This site on a DUF2294 family protein from an Actinomycetota bacterium posed a mixed chemical problem. Its helices presented leucine, methionine and phenylalanine side chains beside charged and polar groups, so a binder had to cover greasy surface without leaving buried polar atoms unpaired. Every structure and every effect on binding described here was predicted by computation, not measured.

Target: MPTDQVHLRGGELNAALASAVVGIYRTHLGRGPSSACTLHNDDVVTVVMREVMTNAERSLAISGSGPDVSNMRRLFQDTMETDFRVAVERLTDRKVVAFISGNSVNPDVAVETFILDAAL

Starting nanobody: QVQLQESGGGLVQAGGSLRLSCAASGSISSIIINGWYRQAPGKEREFVAGINKIGRTGYADSVKGRFTISRDNDTVYLQMNSLKPEDTAVYYCAAIVLLPDDDDDDEIYWGQGTQVTVSS

This is the structural model for those sequences.
């Protein structure tokens, strides 16, 4: 069946992408965000997640008055890159040619942006 | 529960080297990130280096190229080369542990700290 896999579009694709990315966060960090949404246009996919901070990150933010959550989040995101690429390529039937992670601690937001080799 | 014990701190002259060790015991199979932090007198605690469960590492800009984090089973190391007086601080190892039950979140555990003093 892989060669005739259903090609999701629009809202169904967005939901599948968000669900995959959230699941990967949960697997690697022990916790997923409280909300996620996916935007895509042409060759760009962005998943925006809110309230992703784990207990460990919260402890660092409180005890350090500290800016170090971003460094930790980056290490987590690095761990997840391969899984993200596999999931996104499978769901979009495209290659990921660039992957960009972004973080904000206050407000608590993470973004995962994928540049594809062709428009959706 | 994870317990962490640092060793290897001491007094060293500028330009010298030290190697810190952090031995972990308890539920170490659940560790997802190991890290080193430091706190100098009158300053906030800051991130120094981290290593995730797949071996990817991250460093603060101030130590890049001089410090190397590594891991061998239950022991994490910080090799510190070309030490500067500005590196004087208490160094703490940390472990972020994935919690096993329905919580699905994580927690951070700290060592007691080891003093590093770099004289000019």
């Amino acid at each position: 069946m892989p060669t005739d896999q259903v090609h999701l579009r629009g809202g169904e694709l967005n939901a599948a992408l968000a669900s995959a990315v959230v699941g990967i966060y949960r697997t690697h960090l022990g916790r997923g965000p409280s909300s996620a949404c996916t935007l895509h246009n042409d060759d760009v996919v962005t998943v925006v997640m809110r309230e992703v901070m784990t207990n460990a990150e919260r402890s660092l933010a409180i005890s350090g008055s500290g800016p170090d959550v971003s460094n930790m989040r980056r290490l987590f995101q690095d761990t997840m890159e391969t899984d993200f690429r596999v999931a996104v390529e499978r769901l979009t039937d495209r290659k990921v040619v660039a992957f960009i992670s972004g973080n904000s601690v206050n407000p608590d937001v993470a973004v995962e942006t994928f540049i594809l080799d062709a428009a959706l | 529960q994870v317990q962490l014990q640092e060793s290897g701190g001491g007094l060293v002259q500028a330009g010298g080297s030290l190697r810190l060790s952090c031995a972990a015991s308890g539920s170490i199979s659940s560790i997802i990130i190991n890290g080193w932090y430091r706190q100098a007198p009158g300053k906030e605690r800051e991130f120094v280096a981290g290593i995730n469960k797949i071996g990817r590492t991250g460093y603060a800009d101030s130590v890049k190229g001089r410090f190397t984090i590594s891991r061998d089973n239950d022991t994490v190391y910080l090799q510190m080369n070309s030490l500067k007086p500005e590196d004087t601080a208490v160094y703490y190892c940390a472990a972020i542990v994935l919690l096993p039950d329905d919580d699905d979140d994580d927690e951070i555990y700290w060592g007691q700290g080891t003093q590093v003093t770099v004289s000019s």

Residues are numbered sequentially along each chain, not by an antibody scheme. Each variant was built from the parent, the best design up to that point, and compared with it.

## Variant 1: positions 54 and 105

Binder Ile54 to Val, in CDR2, came with Asp105 to Ile, in CDR3. Ile54 had rested on target Thr79, while Asp105 had touched target Arg31, Thr54 and Asn55, hydrogen bonding to both the side chain and backbone of Asn55. Predicted binding was sharply reduced, and no reliable pose emerged. Isoleucine lacks aspartate's hydrogen-bonding side chain, a plausible cause, but the two swaps could not be separated.

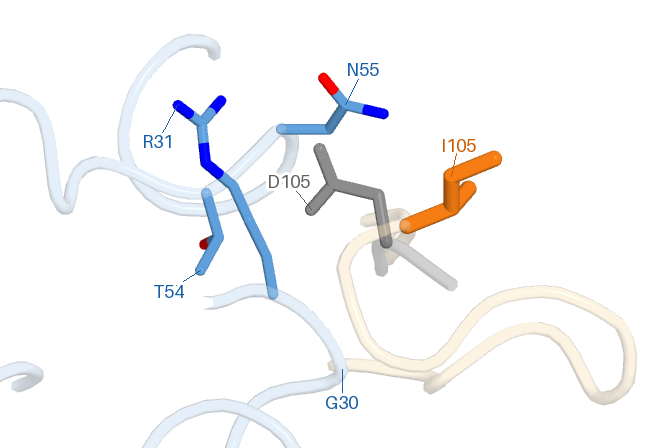
Asp105 to Ile is laid onto the parent's pose near target Gly30, Arg31, Thr54 and Asn55, with the old side chain gray, the new one orange and target residues blue. Each close-up shows one of several predicted models, with close polar atoms joined by dashes; a bond that most other predictions lack is treated as absent in the text.

## Variant 2: position 105

Asp105 to Glu lengthened the binder side chain lying against target Arg31, Thr54 and Asn55. The swap was predicted to impair binding. Glutamate kept a hydrogen bond to Asn55 but lost the backbone bond and the packing, suggesting that the charge needed to sit at aspartate's shorter reach.

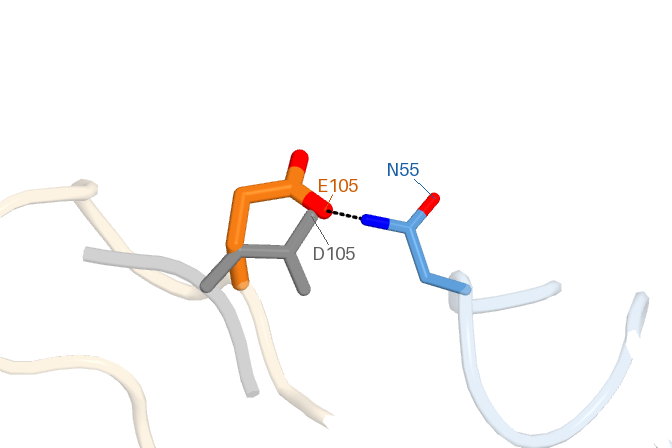
Asp105 to Glu is shown by target Asn55, with the parent laid onto the variant's pose.

## Variant 3: position 105

Asp105 to Thr put a short, neutral side chain at the same contact with target Arg31, Thr54 and Asn55. The predicted loss was large, and the binder could not be placed with confidence. A hydroxyl on a branched side chain apparently could not replace the carboxylate.

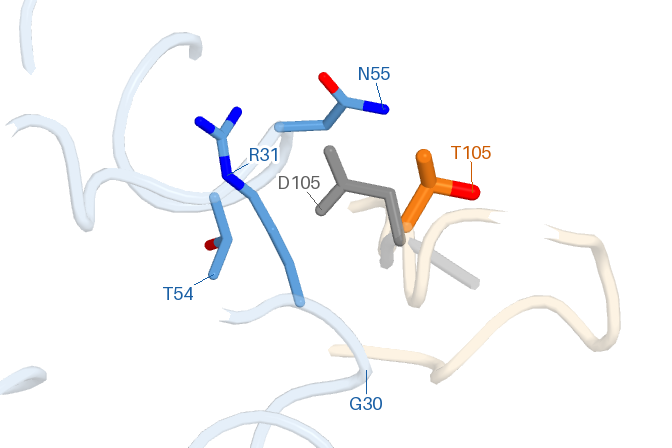
Asp105 to Thr is laid onto the parent's pose beside target Gly30, Arg31, Thr54 and Asn55.

## Variant 4: position 96

Ile96 to Val trimmed a CDR3 residue that had packed against target Ala56, Met72 and Phe76. The modelled interface improved, and this variant became the parent. Valine reached the same three residues, so the contacts did not explain the gain; the smaller hydrophobe may simply have fitted with less strain.

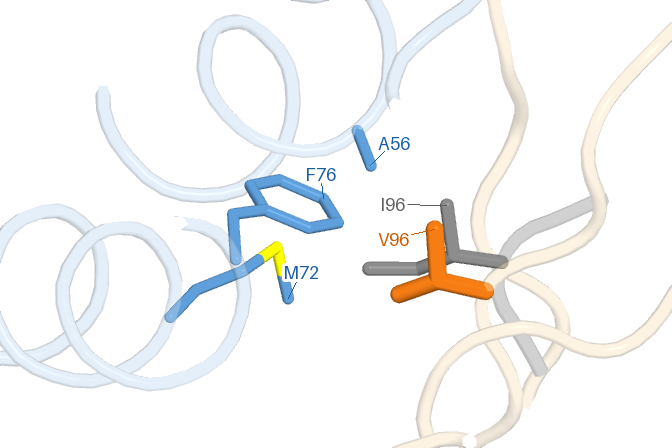
Ile96 to Val is shown among target Ala56, Met72 and Phe76.

## Variant 5: position 50

Gly50 to Leu added a side chain in CDR2 where glycine had only grazed target Leu75. Predicted binding fell steeply. Leucine packed against target Met72 and Leu75, but binder Ile54 lost target Thr79, and binder Arg56 lost a salt bridge to target Glu81. The added bulk probably pushed CDR2 away from the helix.

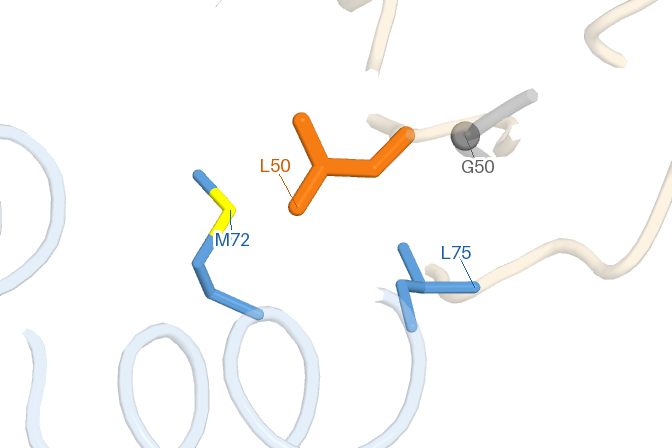
Gly50 to Leu is shown next to target Met72 and Leu75.

## Variant 6: positions 54 and 105

Binder Ile54 to Leu was paired with Asp105 to Glu. Ile54 had touched target Thr79, and in this parent Asp105 added a salt bridge with target Arg58 to its earlier contacts. The modelled interface deteriorated badly, leaving no dependable pose. Glutamate alone had cost less in an earlier parent, so leucine may have added to the damage.

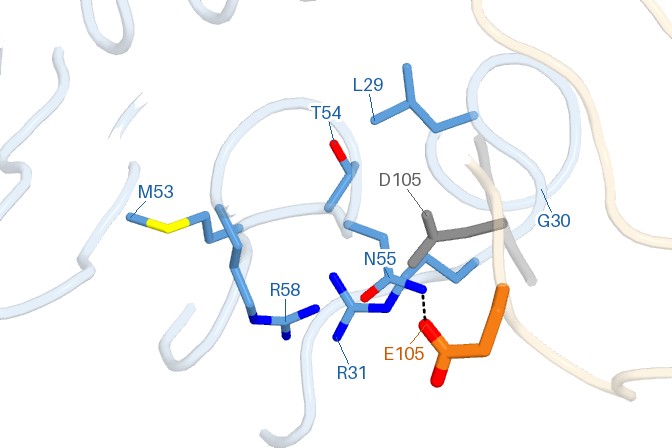
Asp105 to Glu is shown with nearby target residues, including Arg31, Thr54, Asn55 and Arg58.

## Variant 7: positions 54 and 106

Binder Ile54 to Val accompanied Asp106 to Val. Ile54 had lain on target Thr79, while Asp106, in CDR3, had hydrogen bonded to target Thr54, Asn55 and Ala56. The variant was predicted to bind much more weakly and had no trustworthy pose. Removing the polar side chain at 106 may have left target groups unpaired, though the other swap could also have contributed.

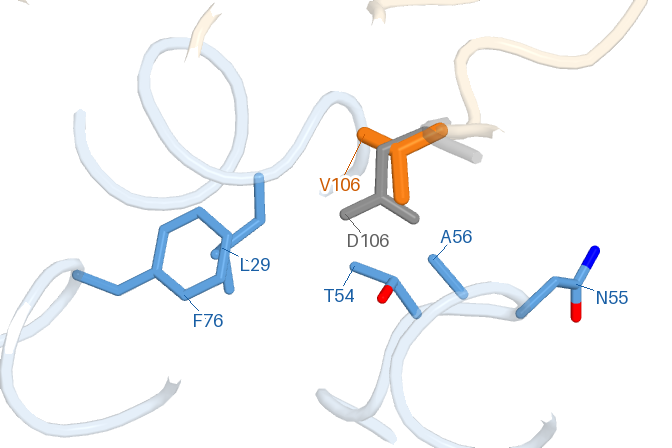
Asp106 to Val is shown near target Leu29, Thr54, Asn55, Ala56 and Phe76.

## Variant 8: positions 103 and 106

Asp103 to Thr and Asp106 to Trp both altered CDR3. Asp103 had held no steady target contact, whereas Asp106 had bonded to target Thr54, Asn55 and Ala56. A large predicted loss followed, with no convincing placement of the binder. Tryptophan may have been too bulky for that polar niche, but it was not tested alone.

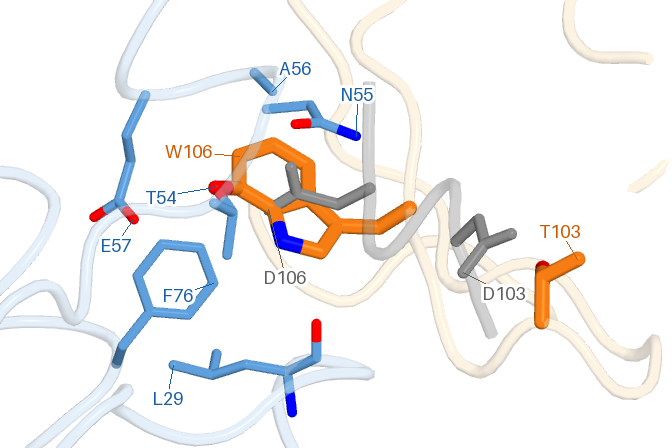
Asp103 to Thr and Asp106 to Trp are shown with target residues including Leu29, Thr54, Asn55 and Ala56.

## Variant 9: position 101

Asp101 to Gly removed a CDR3 side chain that had no lasting contact with the target. Predicted binding improved, and the swap was carried forward. Glycine made no steady contact either, but binder Asp103 gained a salt bridge with target Arg26. More backbone freedom, or less repulsion within the run of aspartates, may have let the loop settle.

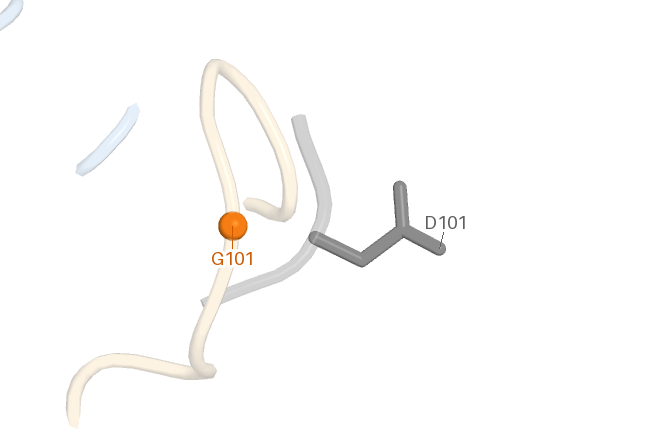
Asp101 to Gly is shown with no target residue close enough to be drawn.

## Variant 10: positions 104 and 106

Asp104 to Pro came with Asp106 to Thr. Asp104 had brushed target Gly30 and Asn55, and Asp106 had bonded to target Thr54, Asn55 and Ala56. The pair gave a predicted gain and joined the parent.

Pro104 packed against target Gly30. Thr106 kept a hydrogen bond to target Thr54, touched Leu29 and bonded backbone to backbone with Ala56. Binder Asp105 and Glu107 each gained a hydrogen bond to target Asn55, although Asp103 lost its salt bridge and Asp105 lost a backbone bond to target Gly30. Proline may have stiffened the loop while threonine served both polar and greasy neighbours, but this variant could not divide the credit.

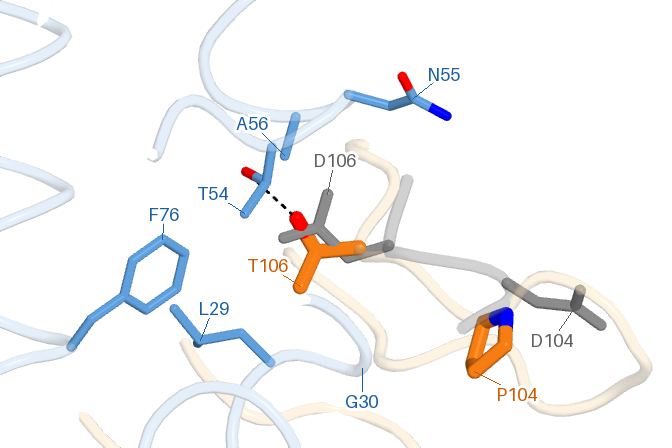
Asp104 to Pro and Asp106 to Thr are shown with target residues including Leu29, Gly30, Thr54 and Ala56.

## Variant 11: position 57

Binder Thr57 to Ser removed a methyl group from a CDR2 residue that had skimmed target Leu75. Predicted binding was essentially unchanged, and the parent stayed. Serine made the same faint contact, so the methyl probably contributed little.

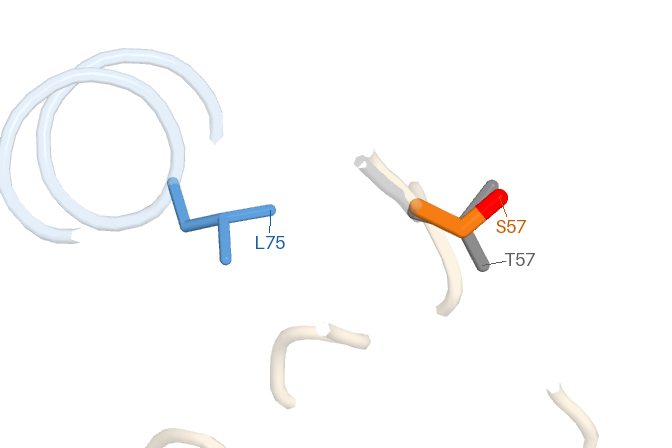
Thr57 to Ser is shown near target Leu75.

## Variant 12: positions 56 and 107

Binder Arg56 to Lys was combined with Glu107 to Tyr. Arg56 had touched target Asp78 and formed a salt bridge with Glu81; Glu107 had packed against and hydrogen bonded to target Asn55. The modelled interface held about level, and neither swap was kept. Both new residues retained the packing, but the salt bridge disappeared, as did hydrogen bonds from binder positions 105 and 107 to Asn55. Those bonds may have been dispensable, or the swaps may have offset each other.

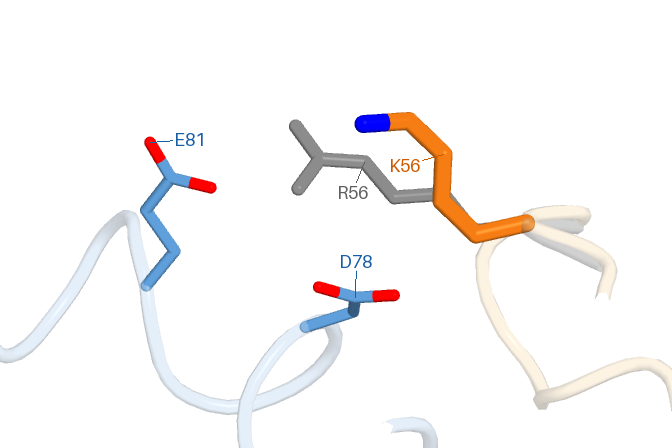
Arg56 to Lys is shown beside target Asp78 and Glu81.

## Variant 13: position 104

Pro104 to Asp restored the starting residue where proline had sat against target Gly30. Predicted binding was reduced. Aspartate only brushed target Leu29, Gly30 and Arg31, and binder Asp105 lost a hydrogen bond to target Asn55, although Thr106 gained one to the backbone of target Ala56. Proline therefore seemed to help in its own right alongside Thr106.

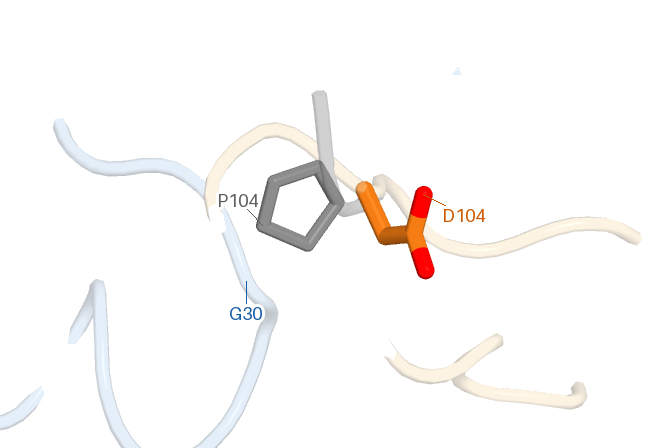
Pro104 to Asp is shown by target Gly30.

## Variant 14: position 104

Pro104 to Leu offered a different hydrophobe at the contact with target Gly30. It was predicted to bind more weakly. Leucine scarcely reached target Gly30 and Arg31, while binder Thr106 again gained the bond to target Ala56. With both a charged and a greasy replacement falling short, proline's compact ring and restricted backbone were the likely advantage.

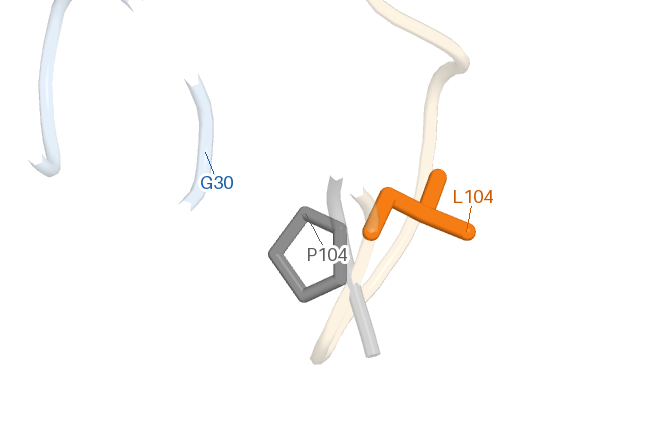
Pro104 to Leu is shown by target Gly30.

## Variant 15: position 107

Glu107 to Pro replaced the CDR3 residue that had lain against target Asn55 and hydrogen bonded to it. The swap was predicted to impair binding severely. Proline made only slight contact with target Ala56, and binder Asp105 lost its packing on target Arg31 and Thr54 and its bond to the Asn55 backbone. Since tyrosine had been tolerated in a paired swap, loop distortion seemed a likelier cause than the lost charge.

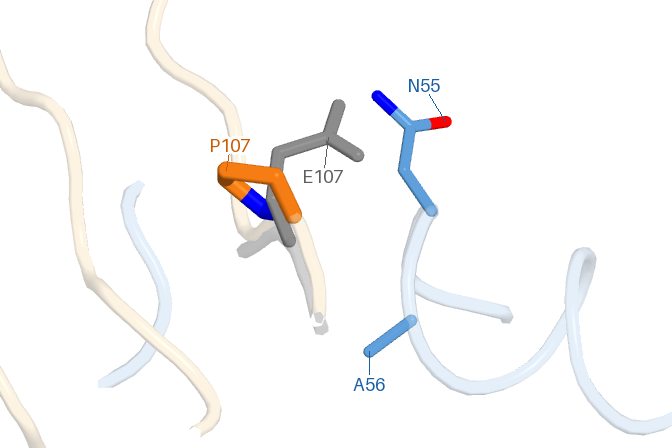
Glu107 to Pro is shown near target Asn55 and Ala56.

## Variant 16: position 56

Binder Arg56 to His shortened the side chain that had reached target Asp78 and Glu81. Predicted binding hardly moved, and the parent was retained. Histidine only grazed target Leu75 and Asp78 and formed no salt bridge, suggesting, as lysine had, that this ion pair mattered little.

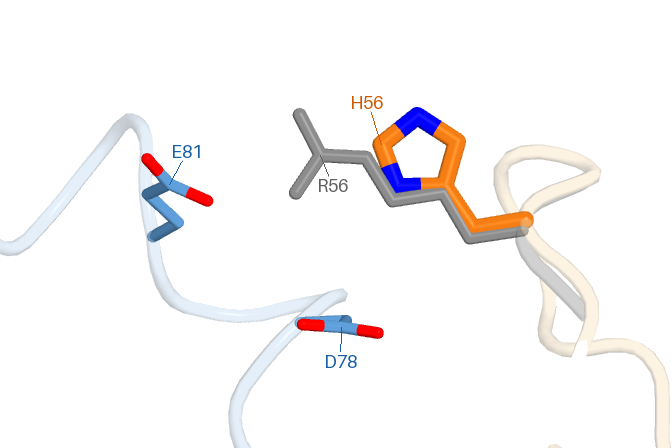
Arg56 to His is shown beside target Asp78 and Glu81.

## The resulting design

The best design was variant 10, carrying Ile96 to Val, Asp101 to Gly, Asp104 to Pro and Asp106 to Thr, all in CDR3. Its interface was modelled with confidence, and it was predicted to bind much more tightly than the starting nanobody.

Final nanobody: QVQLQESGGGLVQAGGSLRLSCAASGSISSIIINGWYRQAPGKEREFVAGINKIGRTGYADSVKGRFTISRDNDTVYLQMNSLKPEDTAVYYCAAVVLLPGDDPDTEIYWGQGTQVTVSS

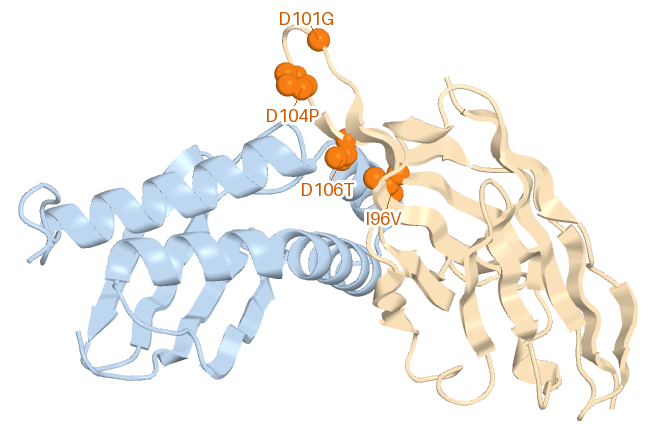
The whole final complex is shown with the target pale blue, the binder pale orange and the side chains that differ from the start as orange spheres.

## What this target wanted

The predictions favored hydrophobic cover on the helices. Binder Ile32, Ile33 and Val96 covered target Met72, Leu75 and Phe76 between them, with valine preferred to isoleucine at 96. Binder Tyr37, Ile108 and Trp110 covered target Leu60, Phe47 lay by target Asp68 and Asn71, and Asn52 and Ile54 met target Thr79. Binder Ile54 was never swapped alone, so its needs remained uncertain.

Around target Leu29 to Arg31 and Thr54 to Ala56, the predictions favored a precisely shaped CDR3: proline at 104, a short carboxylate at 105 and a small hydrogen-bonding residue at 106, supported by glycine at 101. Binder positions 56 and 57 appeared more forgiving. The changes to avoid were bulk at binder position 50, replacement of Asp105, proline at 107 and, less certainly, valine or tryptophan at 106.